Biochemist: The target is a type II toxin-antitoxin system MqsA family antitoxin from Planctomycetota: MKPDTGPRSEKLKRSGRPFPWRCPECGQRKVQPATIAHTAEIKHDGRLYTVEIPELRVPRCEACGELVFDTQADEQIARELRRQLGLLSAEQIRRNRENLWLSQRQLAERLGVAVETISRWETGALTQSRAMDRYLRVYFGVPAVRAALDGDDAPACLGVEVRS

The starting design is an 86-residue minibinder: NEEEEAEREYLKVFEMLKAFRRILGKNEKYKDYAKRFASVRLNKYARGEITKEEVIEEVRKKLRDIDPEKAKEQLAEFDKEIEKLQ

Backbone model:
């Protein structure tokens, strides 16, 4: 039995507002769900990218064309950014980790990142940097890199020597 | 009635976010960002995920952080706009 605060039950903020919504640009109540071709400019990893999204689902004003972005639309754009930049998708990261028989915690330990970072990459909540993407690719695809990072008796690199 | 009160509160949040867009969007570098930030907050408010006070807090934090050189000016301007909506 959870506590019930009357104001919450009696207000619209929890139930959401029905469409149409009032447009933030022109003021007309004509914002409706829509699917449109969209071009987004996204700053990622310190650079600005232009990303084409053929079927972006986003509320749109029928009078002036204004878009009222939501989290779902932002997620669509982020997914397209990953694809356009050739970054590993969330599913590709997960699949490669599983193919190596590693838990998220084990992969995180081997890469030197937080386990929450792996989790966010694999859910799509975080898009990895280009540097981290290259790191993932060589770790997944090059056995010698895995040997070096996993602490096996790999040859010393970067001037590191094995000593007693 | 309750429906009209909810619409009036929505319009307050709506106008606050328009003010934010105008203030930050004076710099062309931030125009698209301001629009997106405002859009997401308006959507979250409309869905009941955040409150009016949380919208205000998030806007104030963004103005403080995104352009520190103009933060004082922009925060002061935003606070004046909020006061008009009371």
């Amino acid at each position: 039995m959870k506590p019930d605060t009357g104001p919450r039950s009696e207000k619209l903020k929890r139930s959401g507002r029905p469409f149409p919504w009032r447009c933030p640009e022109c003021g007309q109540r004509k914002v409706q769900p829509a699917t449109i071709a969209h071009t987004a400019e996204i700053k990622h990893d310190g650079r600005l990218y232009t990303v084409e999204i053929p079927e972006l689902r986003v509320p749109r004003c029928e009078a002036c064309g204004e878009l009222v972005f939501d989290t779902q639309a932002d997620e669509q754009i982020a997914r397209e950014l990953r694809r356009q930049l050739g970054l590993l998708s969330a599913e590709q990261i997960r699949r490669n980790r599983e193919n190596l028989w590693l838990s998220q915690r084990q992969l995180a330990e081997r890469l030197g990142v937080a386990v929450e970072t792996i989790s966010r990459w694999e859910t799509g909540a975080l898009t990895q940097s280009r540097a981290m993407d290259r790191y993932l690719r060589v770790y997944f695809g090059v056995p010698a890199v895995r040997a070096a990072l996993d602490g096996d008796d790999a040859p010393a690199c970067l001037g590191v020597e094995v000593r007693s | 009635n309750e429906e009209e009160e909810a619409e009036r509160e929505y319009l307050k949040v709506f106008e606050m976010l328009k003010a934010f867009r105008r203030i930050l969007g004076k710099n062309e570098k931030y125009k698209d960002y301001a629009k997106r930030f405002a859009s997401v907050r308006l959507n979250k408010y409309a869905r009941g995920e955040i409150t009016k006070e949380e919208v205000i807090e998030e806007v104030r934090k963004k103005l403080r952080d995104i352009d520190p050189e103009k933060a004082k000016e922009q925060l002061a301007e935003f606070d004046k706009e909020i006061e008009k909506l009371q």

Where do they meet?

Structural biologist: Mostly along the target's loops. Binder helix 1 faces target R17, R22, P24 and E25, while helix 2 lies across target W21, V68 and F69, flanked by the acidic E66, D70 and D74. Structures and outcomes here are all computed: a predicted interface, rather than an assay, decides each ranking.

Biochemist: What does A6E+Y10F do in binder helix 1?

Structural biologist: It ranks worse than the start. Binder A6 only grazes target R17, while Y10 rests against that arginine. The mutant cannot be placed reliably, so its contacts are unknown, and this pair alone cannot tell us which mutation is responsible.

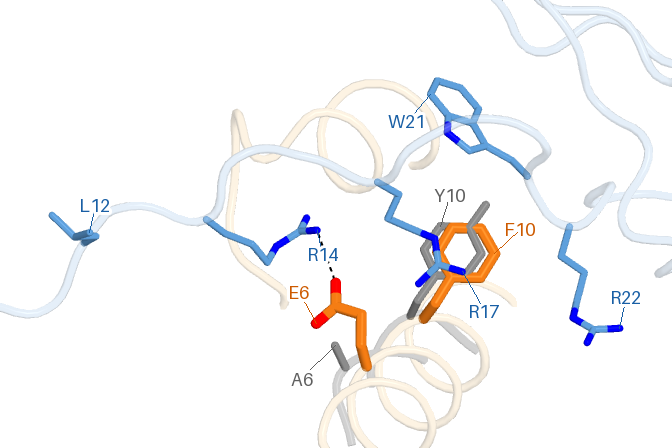
A6E+Y10F near target R14, R17, W21 and R22, with old side chains gray, new ones orange and target residues blue. Only one of the repeated predictions is pictured each time, with dashes for its possible hydrogen bonds; the discussion ignores those that don't recur across predictions.

Biochemist: And L11Y, one position along?

Structural biologist: The modelled interface deteriorates. Binder L11 lies against target R22, whose long side chain offers some nonpolar surface. Tyrosine may be too bulky there, though no dependable pose emerges to show it.

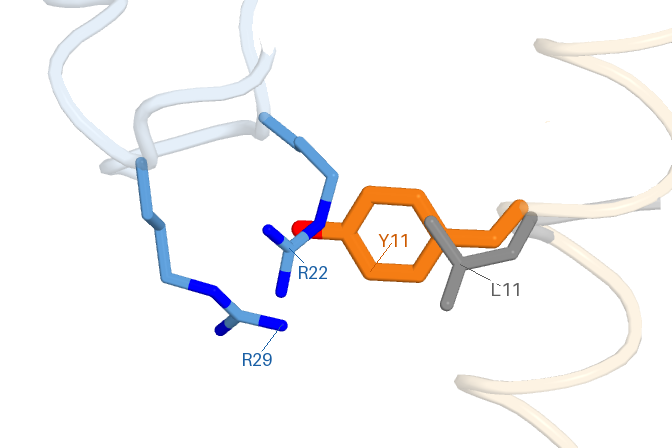
L11Y overlaid on the earlier design's pose, beside target R22 and R29.

Biochemist: How about E2A+R36Y?

Structural biologist: That mutant ranks worse. Binder E2, in helix 1, has no consistent partner, but R36, in helix 2, touches target F69 and forms a salt bridge with D74. Losing the arginine is the likelier cause, although the mutations come together and the new arrangement is uncertain.

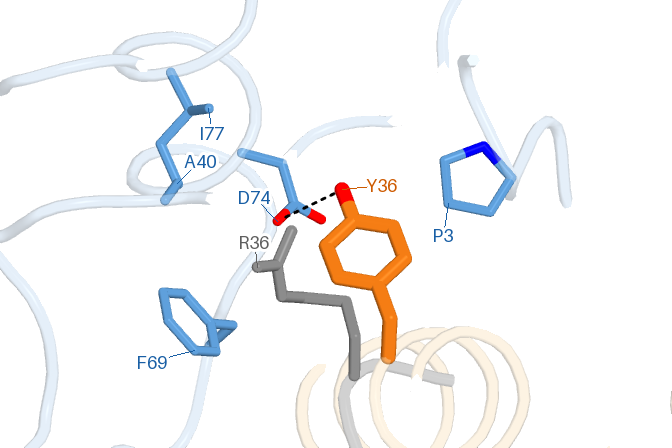
R36Y with target A40, F69, D74 and I77.

Biochemist: What happens with R36K+A46I, both in helix 2?

Structural biologist: The predicted interface deteriorates, leaving no trustworthy pose. Lysine keeps the charge of binder R36 but lacks its flat guanidinium group. Binder A46 sits against target W21 and shares a backbone hydrogen bond with R17, an approach that isoleucine could obstruct. Either mutation might be responsible.

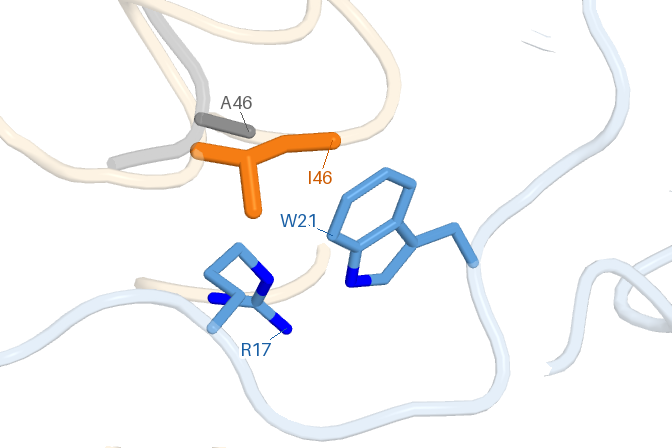
A46I beside target R17 and W21.

Biochemist: And R36M alone?

Structural biologist: It ranks worse, and the binder's position is unresolved. Methionine could in principle cover target F69, but it cannot pair with D74. Together, the substitutions at binder position 36 suggest that arginine's combination of charge and shape matters.

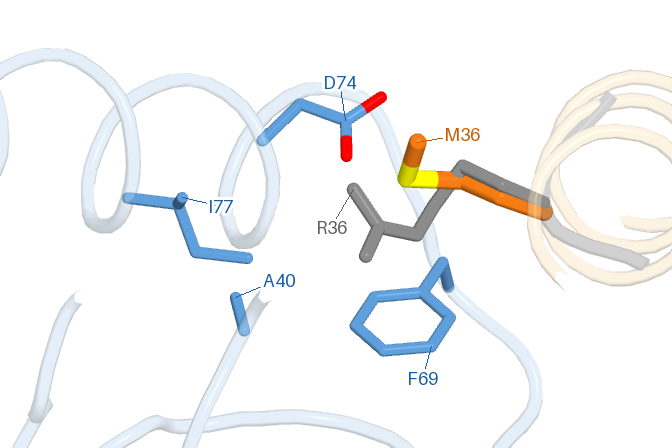
R36M superimposed on the earlier design's pose, with target F69, D74 and I77.

Biochemist: What about A46T?

Structural biologist: Here too the modelled interface deteriorates. Threonine, like isoleucine, branches right beside the backbone, so it may crowd target W21 or disturb the hydrogen bond to target R17. Without a reliable pose, that remains an inference.

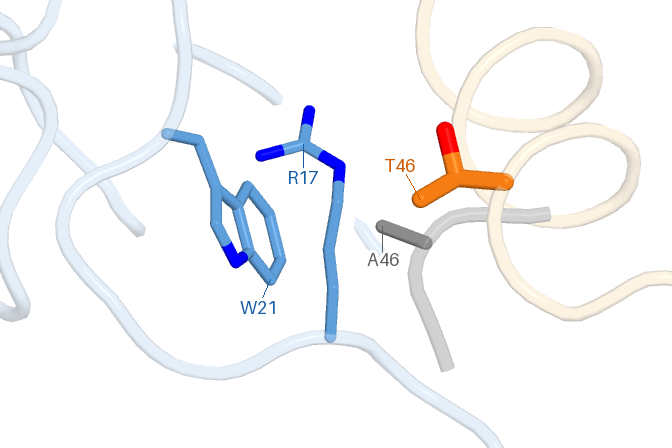
A46T next to target R17 and W21.

Biochemist: Back in helix 1, how does L11W fare?

Structural biologist: Worse than the start, with no clear placement on the target. Tryptophan offers more nonpolar surface than leucine, but its rigid rings may not fit against target R22.

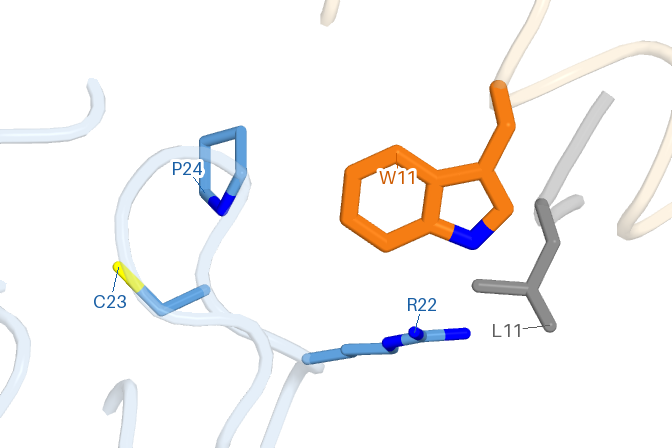
L11W with target R22, C23 and P24.

Biochemist: What does Y10F do without A6E?

Structural biologist: It ranks worse by itself. Binder Y10 leans on target R17, and phenylalanine removes only its hydroxyl. No hydrogen bond from that group to the target is evident, and the mutant's pose is uncertain, so the contacts don't explain the loss.

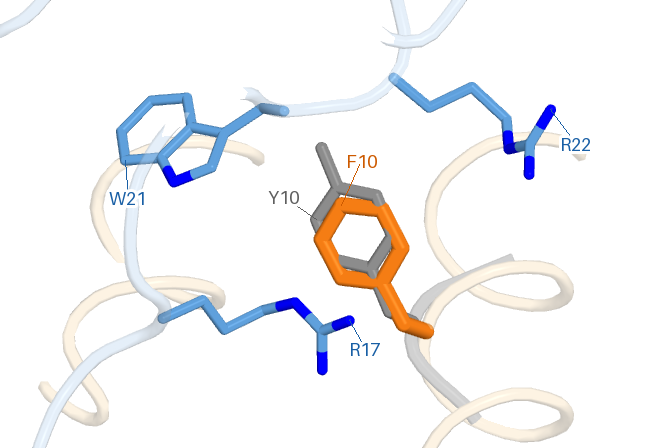
Y10F laid over the earlier design's pose, near target R17, W21 and R22.

Biochemist: And L11H?

Structural biologist: The modelled interface deteriorates, and the new contacts cannot be read. Histidine, tyrosine and tryptophan differ in size and polarity, so their shared problem may be putting a flat ring where aliphatic leucine meets target R22.

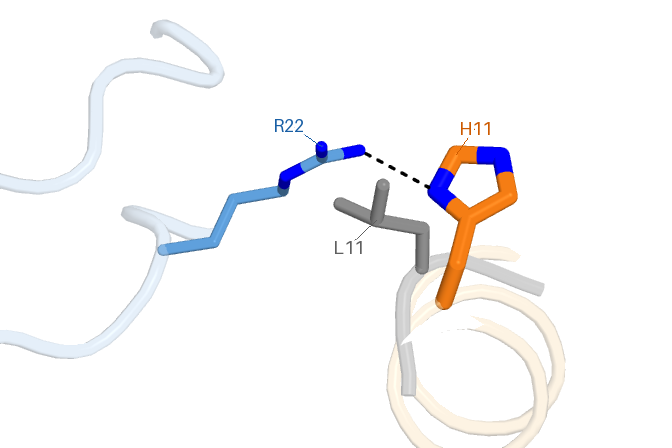
L11H beside target R22.

Biochemist: What follows from E7A, a turn earlier in that helix?

Structural biologist: A worse ranking. Binder E7 forms salt bridges with both target R17 and R22. Alanine can make neither, which plausibly explains why the mutant has no settled position.

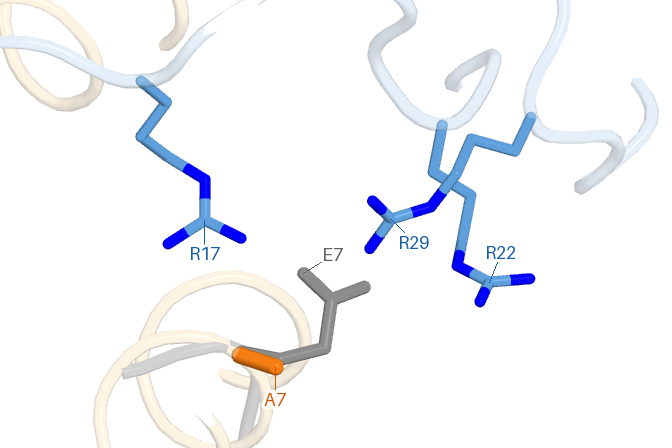
E7A overlaid on the earlier design's pose, with target R17, R22 and R29.

Biochemist: How does N43F behave in helix 2?

Structural biologist: It ranks worse. Binder N43 fits against target W21 and D70. A phenyl ring might suit the tryptophan, but it is a large, nonpolar neighbor for an aspartate. The prediction is too uncertain to show where it goes.

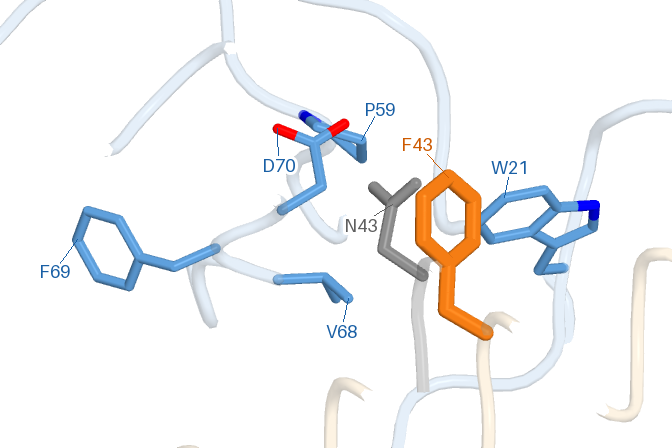
N43F among target W21, V68, F69 and D70.

Biochemist: And next door, L42M?

Structural biologist: The modelled interface deteriorates, so the start remains the best design so far. Binder L42 makes a nonpolar contact with target P24. Flexible methionine may hold that ring less snugly, though there is no firm pose to check.

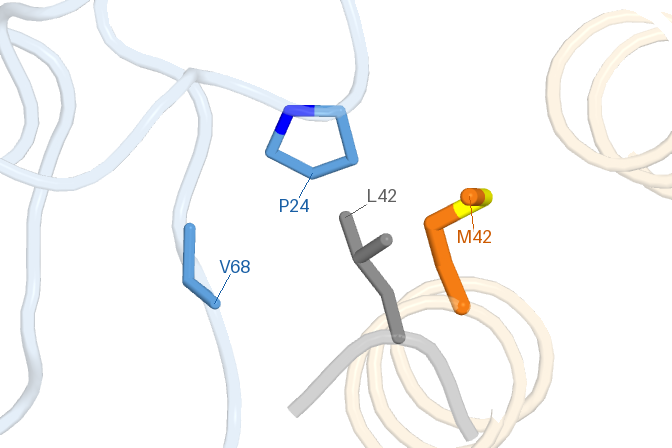
L42M with target P24 and V68.

Biochemist: What does the charge reversal R47D do in helix 2?

Structural biologist: It ranks far better and becomes the best design so far. Binder R47 pairs with target D70, whereas D47 forms a salt bridge with target R17 and a hydrogen bond to its backbone. The binder also shifts: its N43 gains a hydrogen bond to target R17, its D32 gains one to the backbone of target E41, and its V40 meets target D74.

In exchange, binder E7 and Y10 release target R17, and binder S39 leaves target V68. Engaging R17 from helix 2 seems to seat the whole helix better, so even a residue already in a salt bridge can be worth changing.

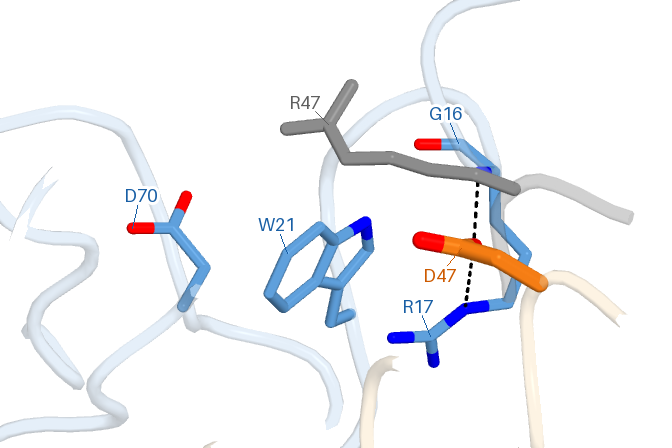
R47D with target G16, R17, W21 and D70.

Biochemist: On that background, what about D47N+K52A?

Structural biologist: The mutant ranks worse, so neither mutation is kept. Binder N47 retains the hydrogen bond to the backbone of target R17 but loses the salt bridge, and the pose moves. Binder position 52, in helix 3, has no lasting contact either way. That points to the lost negative charge, without excluding an effect of K52A.

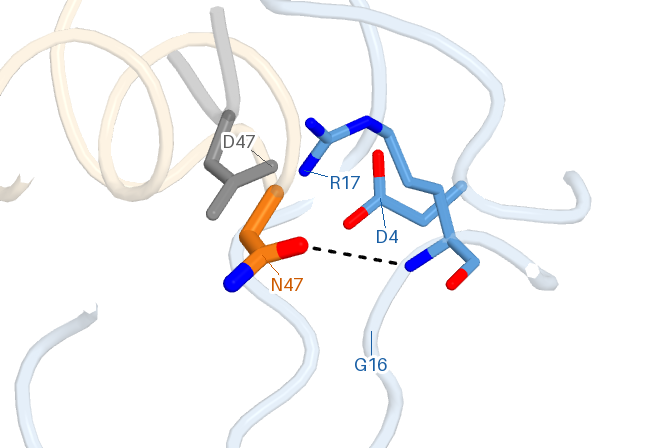
D47N near target D4, G16 and R17.

Biochemist: And F14L in helix 1?

Structural biologist: The modelled interface improves, and F14L joins R47D in the best design so far. Both side chains touch target P24, so the contacts offer no clear explanation. The smaller leucine may simply fit more easily beside the proline.

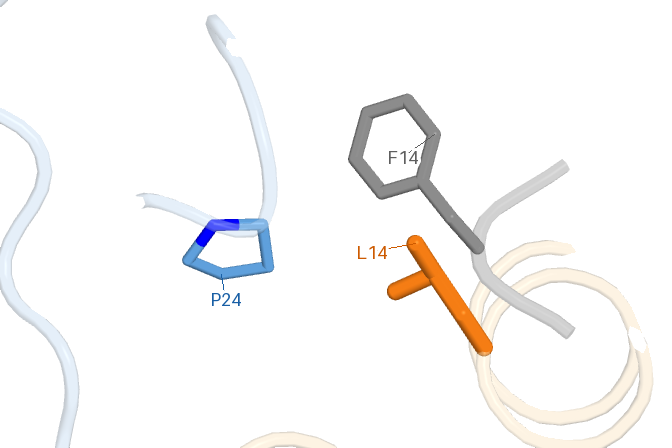
F14L beside target P24.

Biochemist: Further along that helix, what does R21L do?

Structural biologist: The ranking is about the same, and the mutation is not carried forward. Binder R21 forms salt bridges with target E25 and E66, while leucine finds no regular partner. Those bridges may contribute little overall, as often happens when water competes for charged groups.

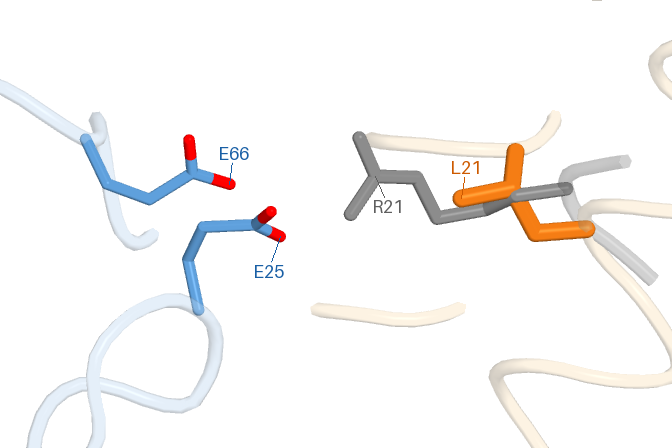
R21L with target E25 and E66.

Biochemist: How about D32E+L42F in helix 2?

Structural biologist: It ranks roughly level, leaving the best design so far unchanged. Binder D32 brushes target A40 and E41, and binder L42 touches target P24; neither replacement keeps a consistent contact. Meanwhile, binder R36 regains its salt bridge with target D74, which is missing from the best design so far. The gain and losses may offset each other.

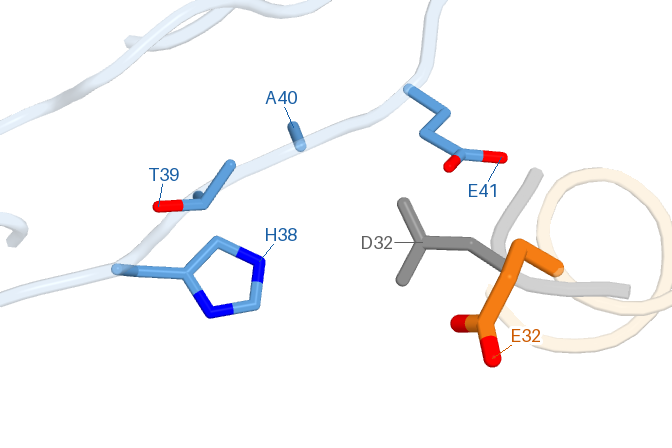
D32E near target H38, T39, A40 and E41.

Biochemist: What happens with Y33I+E53Q?

Structural biologist: The modelled interface improves, and both mutations are kept. Binder Y33, in helix 2, has no stable contact, but I33 nestles against E41 and I42 on a target strand. Binder R36 also recovers its salt bridge with target D74. Binder position 53, in helix 3, has no regular partner before or after. The new packing is the likelier explanation, but neither mutation appears alone.

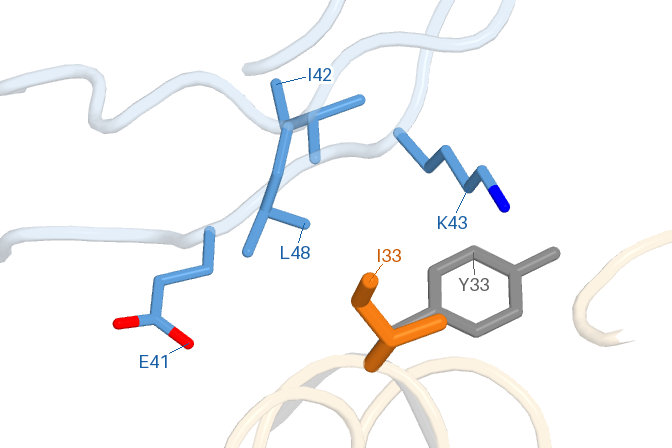
Y33I with target E41, I42, K43 and L48.

Biochemist: Which design is best overall?

Structural biologist: The one carrying F14L+Y33I+R47D+E53Q, which ranks far better than the start and has a confidently predicted interface: NEEEEAEREYLKVLEMLKAFRRILGKNEKYKDIAKRFASVRLNKYADGEITKQEVIEEVRKKLRDIDPEKAKEQLAEFDKEIEKLQ

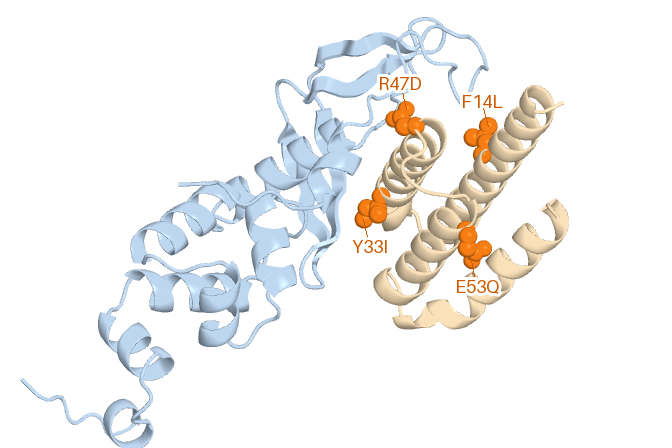
The whole final complex, with the target pale blue, the binder pale orange and side chains that differ from the start as orange spheres.

Biochemist: So what does this target want from a binder?

Structural biologist: The predictions favor an interface carried mainly by helix 2. At one end, they prefer aspartate at binder position 47, engaging both the charge and the backbone of target R17. At the other, the best design has a branched, nonpolar I33 against target E41 and I42. Between them, binder R36 spans target F69 and D74, binder S39 and V40 meet the side chain and backbone of target F69, and polar N43 and small A46 on the binder sit beside target R17.

They also favor leucine at binder position 42, facing target P24, and leucine over phenylalanine at 14. Binder E7 and Y10 offer target R22 an acid and an aromatic ring, while the salt bridges of binder R21 look dispensable.

The predictions argue against arginine, and probably asparagine, at binder position 47. At least on the starting background, they also discourage removing the acid at 7 or the hydroxyl at 10, replacing R36, and introducing rings at 11 or 43, methionine at 42, or branched side chains at 46.